Fitting a nanobody to the strands and loops of Hsp20

How do you cover a patch of protein that is both greasy and charged? This site on the heat shock protein Hsp20 from Thermoplasmatales mixes valines, leucines and isoleucines with lysines and acidic residues. A binder has to shield the nonpolar groups from water without leaving buried polar groups short of partners.

The target sequence is: MYRPLKFYSNEFIKNINDRAQEIISFLYPPMTMYQENGYIYIDLDMPGFKKDNISVTLEKSYVVINASREINKGGTVFENQRPSKVFKRIQLPGEPDKNADVSAKYEDGVLHLSIPAKDVKSIKVE

The starting nanobody is: QVQLVESGGGLVQAGGSLRLSCAASGSISGFIRMGWYRQAPGKQRELVAAIATLNVTYYADSVKGRFTISRDNAKNTVYLQMNSLKPGDTAVYYCNLRLKRGDSVYSYWGQGTQVTVSS

Co-folded model of the target and the binder:
């Protein structure tokens, strides 16, 4: 009689799944951050969220992104790898310029942030 | 043409709470952000809290954790919930709305509402 080596305890399987969720939460959403002409730009791949369920808080040195959704299915779910929540704290490379306007848009599942910052360029001109 | 109507100011004891509201009338096409500034006697007007597109929020360091800005998009209204008020929060609070028309940014201001925090 053959028994596969893959019969593991429920606690062991739960620990592997918890680690995978931690890794996904750490790496998700993928982003690009860059600076150009006095702005910090951040693009985040966040498909499947509604605009009203995305919250962005600008702090002195970082930005916090929160979002939530429900992964609704009308039947038996056999597997789900899609996160229902986003929490990401992004350290900014420069202090935001509170006298200029921050903007955000969400298009094609991408969150676009434009954050004016005090540009190091003005120091070089002096 | 846009008008801003502020309400919710008043006198409160230190540690107390107030909720300011600001309703925008007219077209807010080109919306950038809406928020609150304050000016104490002898001081420059300072940004307190703002809410922009997609509910991007900003708070001054002096109010972080105590004040919360929120927006009701259906009513074009922003709220400032002010908790754990300190005498240093005493000021006239002004609602501000910023709109983009082409390449120009336009600012609209309310009349101001007095907030007084007594010891």
């Amino acid at each position: 009689m053959y028994r596969p080596l893959k019969f593991y305890s429920n606690e062991f399987i739960k620990n592997i799944n918890d680690r995978a969720q931690e890794i996904i939460s750490f790496l998700y959403p993928p982003m690009t951050m860059y600076q150009e002409n006095g702005y910090i730009y951040i693009d985040l791949d966040m498909p499947g969220f509604k605009k009203d369920n995305i919250s962005v808080t600008l702090e002195k040195s970082y930005v916090v992104i929160n979002a939530s959704r429900e992964i609704n299915k009308g039947g038996t779910v056999f597997e789900n790898q899609r996160p229902s929540k986003v929490f990401k704290r992004i350290q900014l490379p420069g202090e935001p310029d509170k006298n200029a306007d921050v903007s955000a848009k969400y298009e094609d599942g991408v969150l676009h942030l434009s954050i004016p910052a005090k540009d190091v360029k003005s120091i070089k001109v002096e | 043409q846009v008008q801003l109507v502020e309400s919710g100011g008043g006198l409160v004891q230190a540690g107390g709470s107030l909720r300011l509201s600001c309703a925008a009338s007219g077209s807010i096409s080109g919306f950038i952000r809406m928020g609150w500034y304050r000016q104490a006697p002898g001081k420059q007007r300072e940004l307190v809290a703002a809410i922009a597109t997609l509910n991007v929020t900003y708070y001054a360091d002096s109010v972080k954790g105590r004040f919360t800005i929120s927006r009701d998009n259906a009513k074009n209204t922003v709220y400032l919930q002010m908790n754990s008020l300190k005498p240093g929060d005493t000021a006239v609070y002004y609602c501000n709305l910023r709109l983009k028309r082409g390449d120009s940014v336009y600012s609209y201001w309310g009349q101001g509402t007095q907030v007084t925090v007594s010891s």

Numbering runs sequentially along each chain and follows no antibody scheme. All structures here are predicted, and every effect on binding reflects a model's assessment of the interface, with nothing measured. Each round changes the best design so far, which I call the working design. At the outset that is the starting nanobody, which the model cannot place on the target with confidence.

Round one swaps isoleucine 32 to alanine in CDR1, valine 56 to alanine in CDR2 and valine 105 to phenylalanine in CDR3. The variant ranks lower. Two side chains shrink and one grows, but neither design has a reliable pose, so contacts cannot explain the drop.

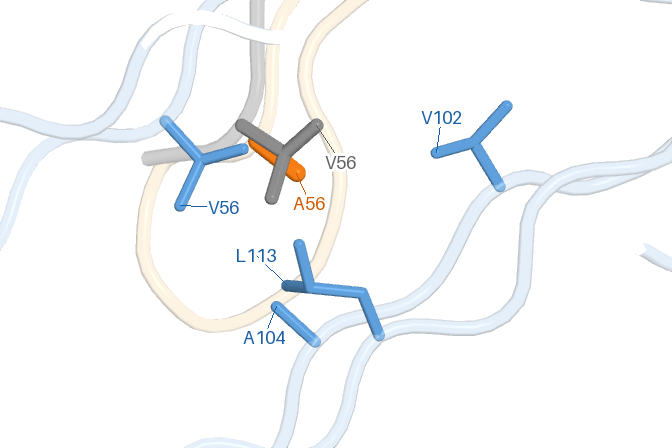
Valine 56 to alanine near the target's Val56, Val102, Ala104 and Leu113, with the old side chain gray, the new one orange and target residues blue. These views use one predicted model apiece and draw its polar contacts as dashes; the description keeps to bonds found in a majority of the models.

Round two changes arginine 98 to glutamine in CDR3, and the model finds it less likely to bind. A positive charge is gone, though with the placement still uncertain I cannot tie that to a lost partner.

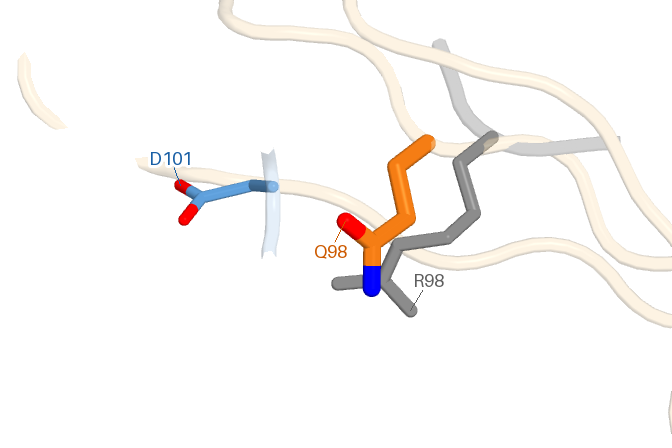
Arginine 98 to glutamine, shown with the target's Asp101.

Round three pairs leucine 54 to phenylalanine with asparagine 55 to valine. This also ranks lower. The swaps give CDR2 more nonpolar surface, yet still no dependable docking to interpret.

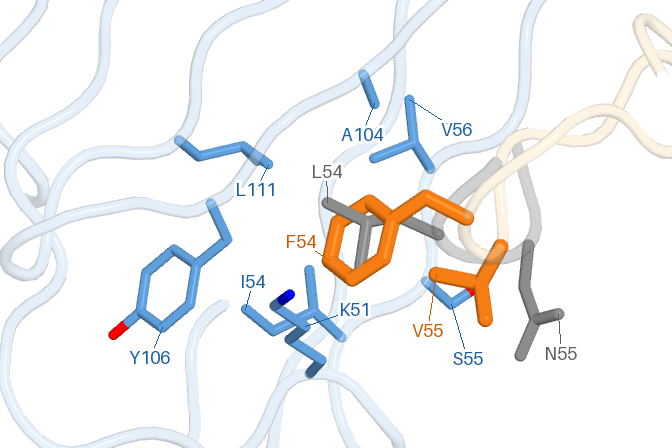
Leucine 54 to phenylalanine and asparagine 55 to valine, with the target's Lys51, Ile54, Ser55, Val56 and Tyr106.

In round four, isoleucine 32 to lysine and arginine 98 to lysine leave the nanobody less likely to bind, by the model. One swap adds a charge and the other reshapes one. The pose remains unresolved, and the starting sequence stays in place.

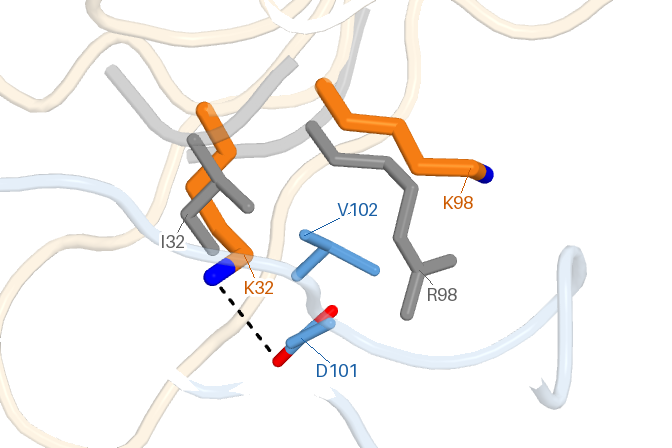
Isoleucine 32 to lysine and arginine 98 to lysine beside the target's Asp101 and Val102.

Round five swaps valine 56 to phenylalanine in CDR2. It ranks higher and becomes the working design. There is now a confident pose, in which the new ring lies against the target's Val56, Leu58, Val102, Ser103, Ala104, Leu113 and Ile115. These form a mostly hydrophobic pocket drawn from separate stretches of the chain. Since this is the only swap, it earns the credit, probably because a large ring can span a space that valine cannot.

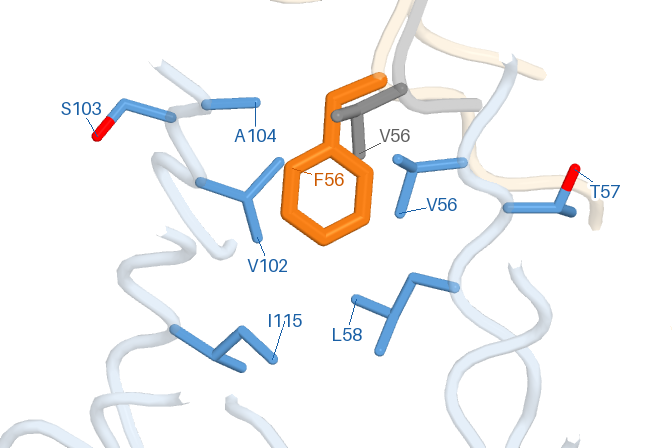
Valine 56 to phenylalanine among the target's Val56, Leu58, Val102, Ala104 and Ile115.

Round six combines asparagine 55 to glycine, phenylalanine 56 to isoleucine and tyrosine 58 to alanine. The result ranks far lower, and the pose becomes unreliable again. The binder's Asn55 had only grazed the target's Val56, but Phe56 had filled the pocket and Tyr58 had rested on the target's Leu58. Losing both rings is a plausible cause, though the three swaps cannot be separated here.

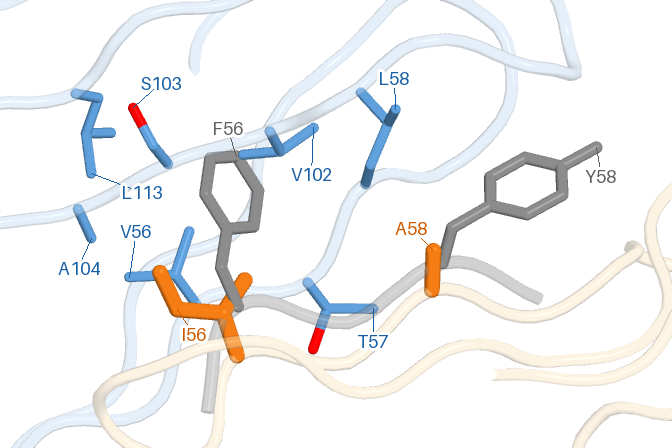
Phenylalanine 56 to isoleucine and tyrosine 58 to alanine, with the target's Val56, Leu58, Val102 and Leu113.

Round seven brings serine 29 to aspartate in CDR1, leucine 54 to valine in CDR2 and arginine 101 to glutamate in CDR3. By the model this is far more likely to bind, and all three carry forward. Binder positions 29 and 101 have no consistent contact before or after. At 54, leucine lay against the target's Lys51, Ala104, Lys105 and Tyr106, whereas valine meets Ile54, Ala104, Lys105 and Leu111.

Next door, the binder's Asn55 gains a hydrogen bond to the backbone of the target's Ile54, contact with Ser55, and a backbone-to-backbone bond with Val56, while the binder's Ala52 loses touch with Val102. My inference is that the shorter valine lets CDR2 settle against the target strand, but the two charge changes may contribute too.

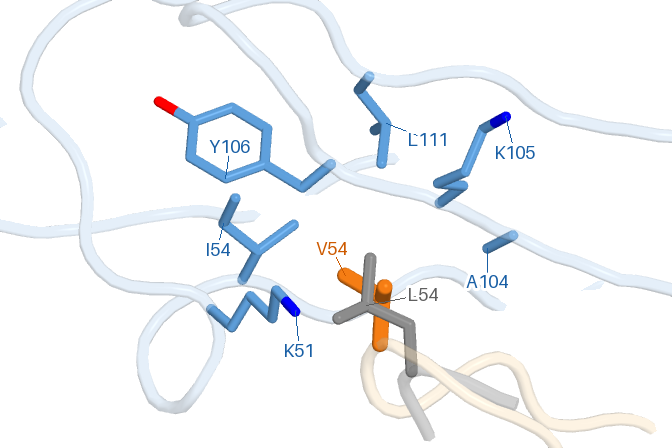
Leucine 54 to valine, surrounded by the target's Lys51, Ile54, Ala104, Lys105, Tyr106 and Leu111.

Round eight tries isoleucine 32 to leucine, arginine 33 to leucine and asparagine 55 to phenylalanine. It ranks far lower, with no trustworthy placement. In the working design, Ile32 touches the target's Asp101, Arg33 makes a salt bridge to it, and Asn55 bonds to the target strand. Leucine cannot form that bridge and phenylalanine has no polar side-chain group, so either loss could matter.

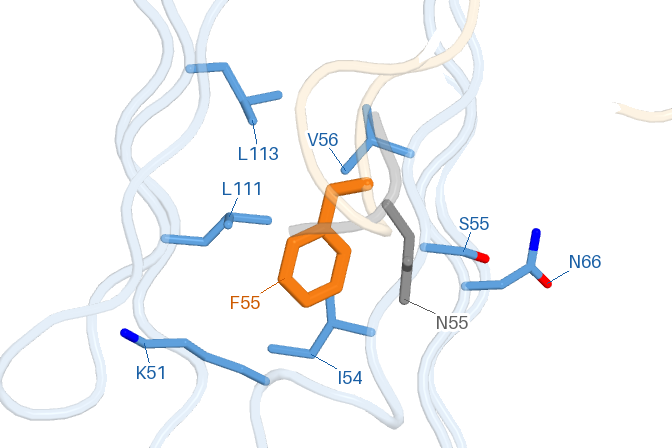
Asparagine 55 to phenylalanine, laid onto the earlier design's pose near the target's Ile54, Ser55 and Val56.

Round nine swaps threonine 53 to phenylalanine and valine 54 to glutamine, making binding far less likely according to the model. Thr53 had hydrogen-bonded to the backbone of the target's Ala104, and Val54 had sat in largely nonpolar surroundings. The variant has no settled pose, perhaps because it puts a bulky ring at a polar contact and an amide at a greasy one.

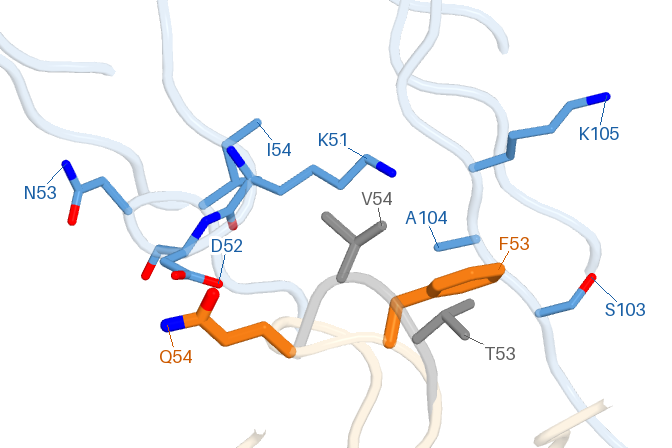
Threonine 53 to phenylalanine and valine 54 to glutamine, overlaid on the earlier pose with the target's Lys51, Ile54, Ala104 and Lys105.

With threonine 57 to proline and arginine 98 to phenylalanine, round ten ranks far lower. The model can no longer place the binder. Its Thr57 had paired backbone to backbone with the target's Val56 and Leu58, and proline lacks the amide hydrogen that such pairing uses. Its Arg98 had formed a salt bridge with the target's Asp101, which phenylalanine cannot do. Either could account for the fall.

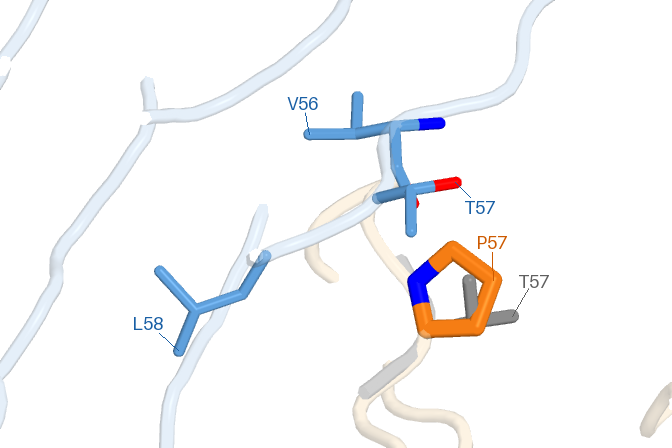
Threonine 57 to proline, placed on the earlier pose alongside the target's Val56, Thr57 and Leu58.

Round eleven makes the swaps aspartate 29 to alanine, valine 54 to leucine and phenylalanine 56 to valine. The design is far less likely to bind, by the model, and its docking turns uncertain. Asp29 had no regular partner, so suspicion falls on the CDR2 pair, which undoes both the compact fit at 54 and the ring at 56.

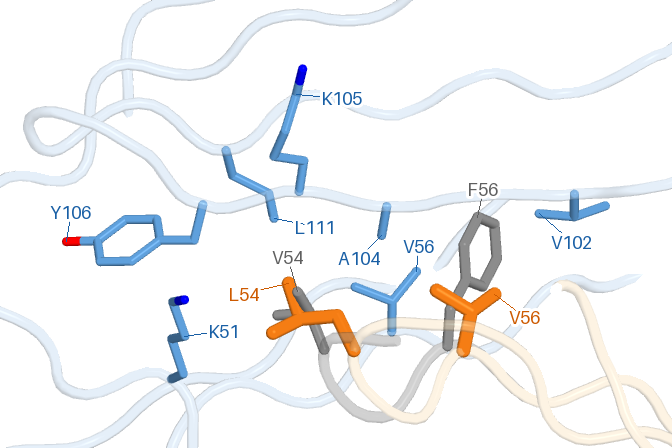
Valine 54 to leucine and phenylalanine 56 to valine, with the target's Lys51, Val56, Val102, Ala104 and Leu111.

Round twelve couples phenylalanine 56 to valine with tyrosine 58 to tryptophan, and it ranks lower. A pose survives, but of the pocket the ring occupied, valine reaches only the target's Val56 and Leu58. Tryptophan keeps tyrosine's contacts with Leu58 and Val102, and also packs against the target's Lys98 and hydrogen-bonds to its backbone. The binder's Asp61, however, loses its salt bridge to that lysine. Extra contact at the rim apparently does not repay an underfilled pocket.

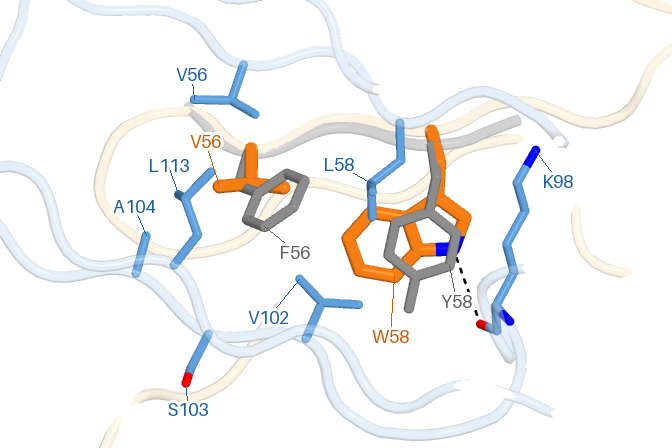
Phenylalanine 56 to valine and tyrosine 58 to tryptophan, with the target's Val56, Leu58, Lys98 and Val102.

Round thirteen is phenylalanine 56 to isoleucine alone. It ranks far lower and loses the confident pose. Isoleucine is thoroughly hydrophobic, so greasiness by itself seems insufficient, and the pocket probably needs the reach and flat shape of the ring. This swap could by itself explain round six, although the background differs.

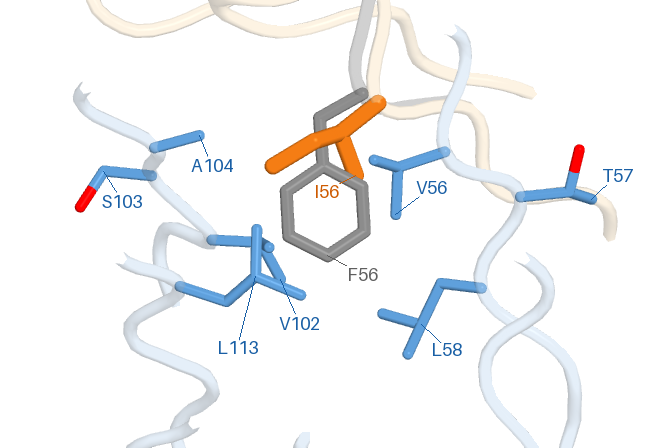
Phenylalanine 56 to isoleucine amid the target's Val56, Leu58, Val102, Ala104 and Leu113.

Round fourteen takes phenylalanine 56 to valine on its own, and the model rates it far less likely to bind. Valine touches just the target's Val56 and Val102. The binder's Tyr58 also comes away from Val102, and Asp61 loses its bridge to Lys98, so the ring seems to hold its neighbors in position. The milder drop in round twelve suggests that tryptophan partly compensated there.

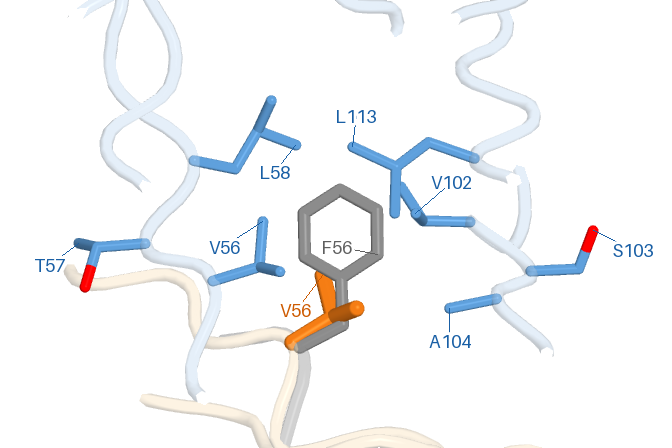
Phenylalanine 56 to valine, shown with the target's Val56, Leu58, Val102, Ala104 and Leu113.

Round fifteen swaps threonine 57 to glutamine and tyrosine 58 to valine. The pair ranks higher and joins the working design. Glutamine gives up threonine's additional hydrogen bonds to the target's Thr57 and Val56 backbone, but keeps the backbone pairing with Val56 and Leu58. Valine retains tyrosine's contacts with Leu58 and Val102 and adds Lys98, while the binder's Lys64 gains contact with the target's Glu59. The backbone at 57 thus appears more important than the hydroxyl, and 58 can do without a ring. Which swap drives the gain is unknown.

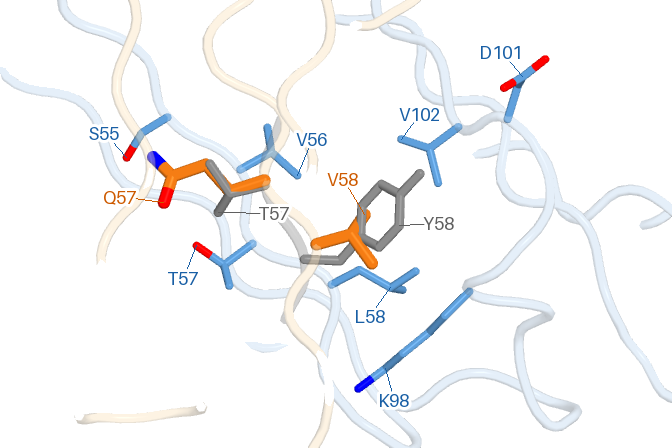
Threonine 57 to glutamine and tyrosine 58 to valine, with the target's Val56, Thr57, Leu58, Lys98 and Val102.

Round sixteen changes only valine 54 to phenylalanine, which ranks far lower. The ring keeps the target's Lys51, Ile54 and Ala104 but trades Lys105 and Leu111 for Tyr106. The binder's Asn55 loses its bond to the Ile54 backbone, and Phe56 no longer reaches the target's Val63. Bulk here seems to lever the loop out of its seat, consistent with the earlier showing of leucine.

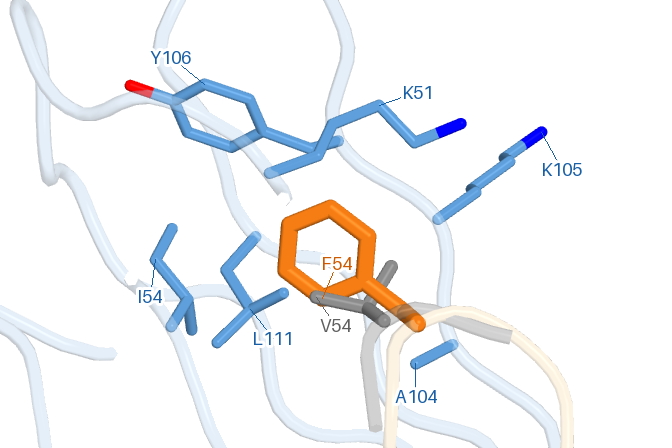
Valine 54 to phenylalanine among the target's Lys51, Ile54, Ala104, Lys105, Tyr106 and Leu111.

Round seventeen combines threonine 53 to lysine with phenylalanine 56 to valine. By the model, it is far less likely to bind. Lysine merely brushes the target's Ala104, where threonine made a hydrogen bond, and valine again reaches only Val56 and Val102. The binder's Arg33 gains a bond to the backbone of the target's Lys98, but Val58 loses Val102. Removing the ring was already very costly alone, so lysine's share is unclear.

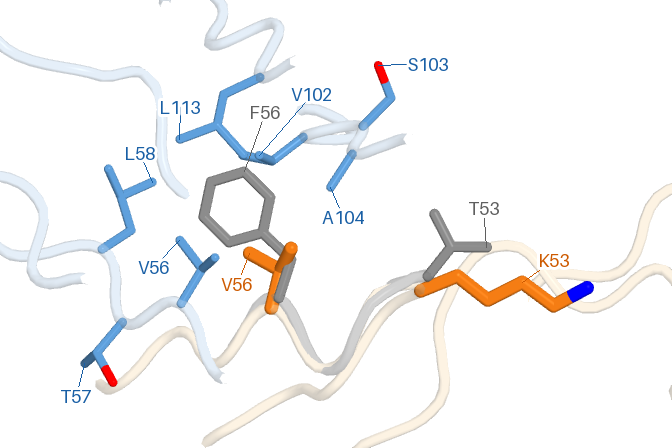
Threonine 53 to lysine and phenylalanine 56 to valine, with the target's Val56, Leu58, Val102, Ser103 and Ala104.

The best design overall is the one from round fifteen, carrying Asp29, Val54, Phe56, Gln57, Val58 and Glu101. It ranks far higher than the start and has a confidently predicted interface, though whether it really binds is unknown.

Its sequence is: QVQLVESGGGLVQAGGSLRLSCAASGSIDGFIRMGWYRQAPGKQRELVAAIATVNFQVYADSVKGRFTISRDNAKNTVYLQMNSLKPGDTAVYYCNLRLKEGDSVYSYWGQGTQVTVSS

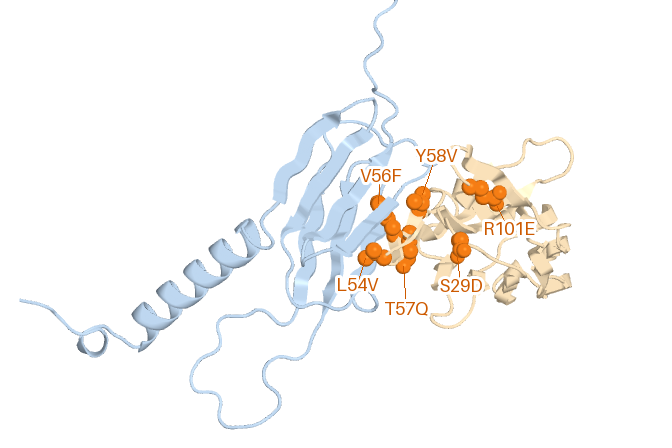
The final complex, with the target pale blue, the binder pale orange and the side chains that differ from the start as orange spheres.

The predictions favor a binder that works mainly through CDR2. The clearest preference is for phenylalanine at 56, filling the pocket lined by the target's Val56, Leu58, Val63, Val102, Ala104, Leu113 and Ile115, with a compact valine at 54 beside it. Binder residues 55 and 57 pair their backbones with the target strand, Thr53 and Asn55 offer small polar side chains near target backbone groups, and a modest hydrophobe suffices at 58. Around that core, the binder's Arg33 and Arg98 form salt bridges with the target's Asp101, its Asp61 with Lys98, and its Lys64 with Glu59.

On the evidence of single swaps, the predictions argue against valine or isoleucine at 56 and against phenylalanine at 54. Less firmly, since these changes came in combinations, they also argue against proline at 57, large side chains at 53 and 55, and hydrophobic replacements for the arginines facing the target's Asp101.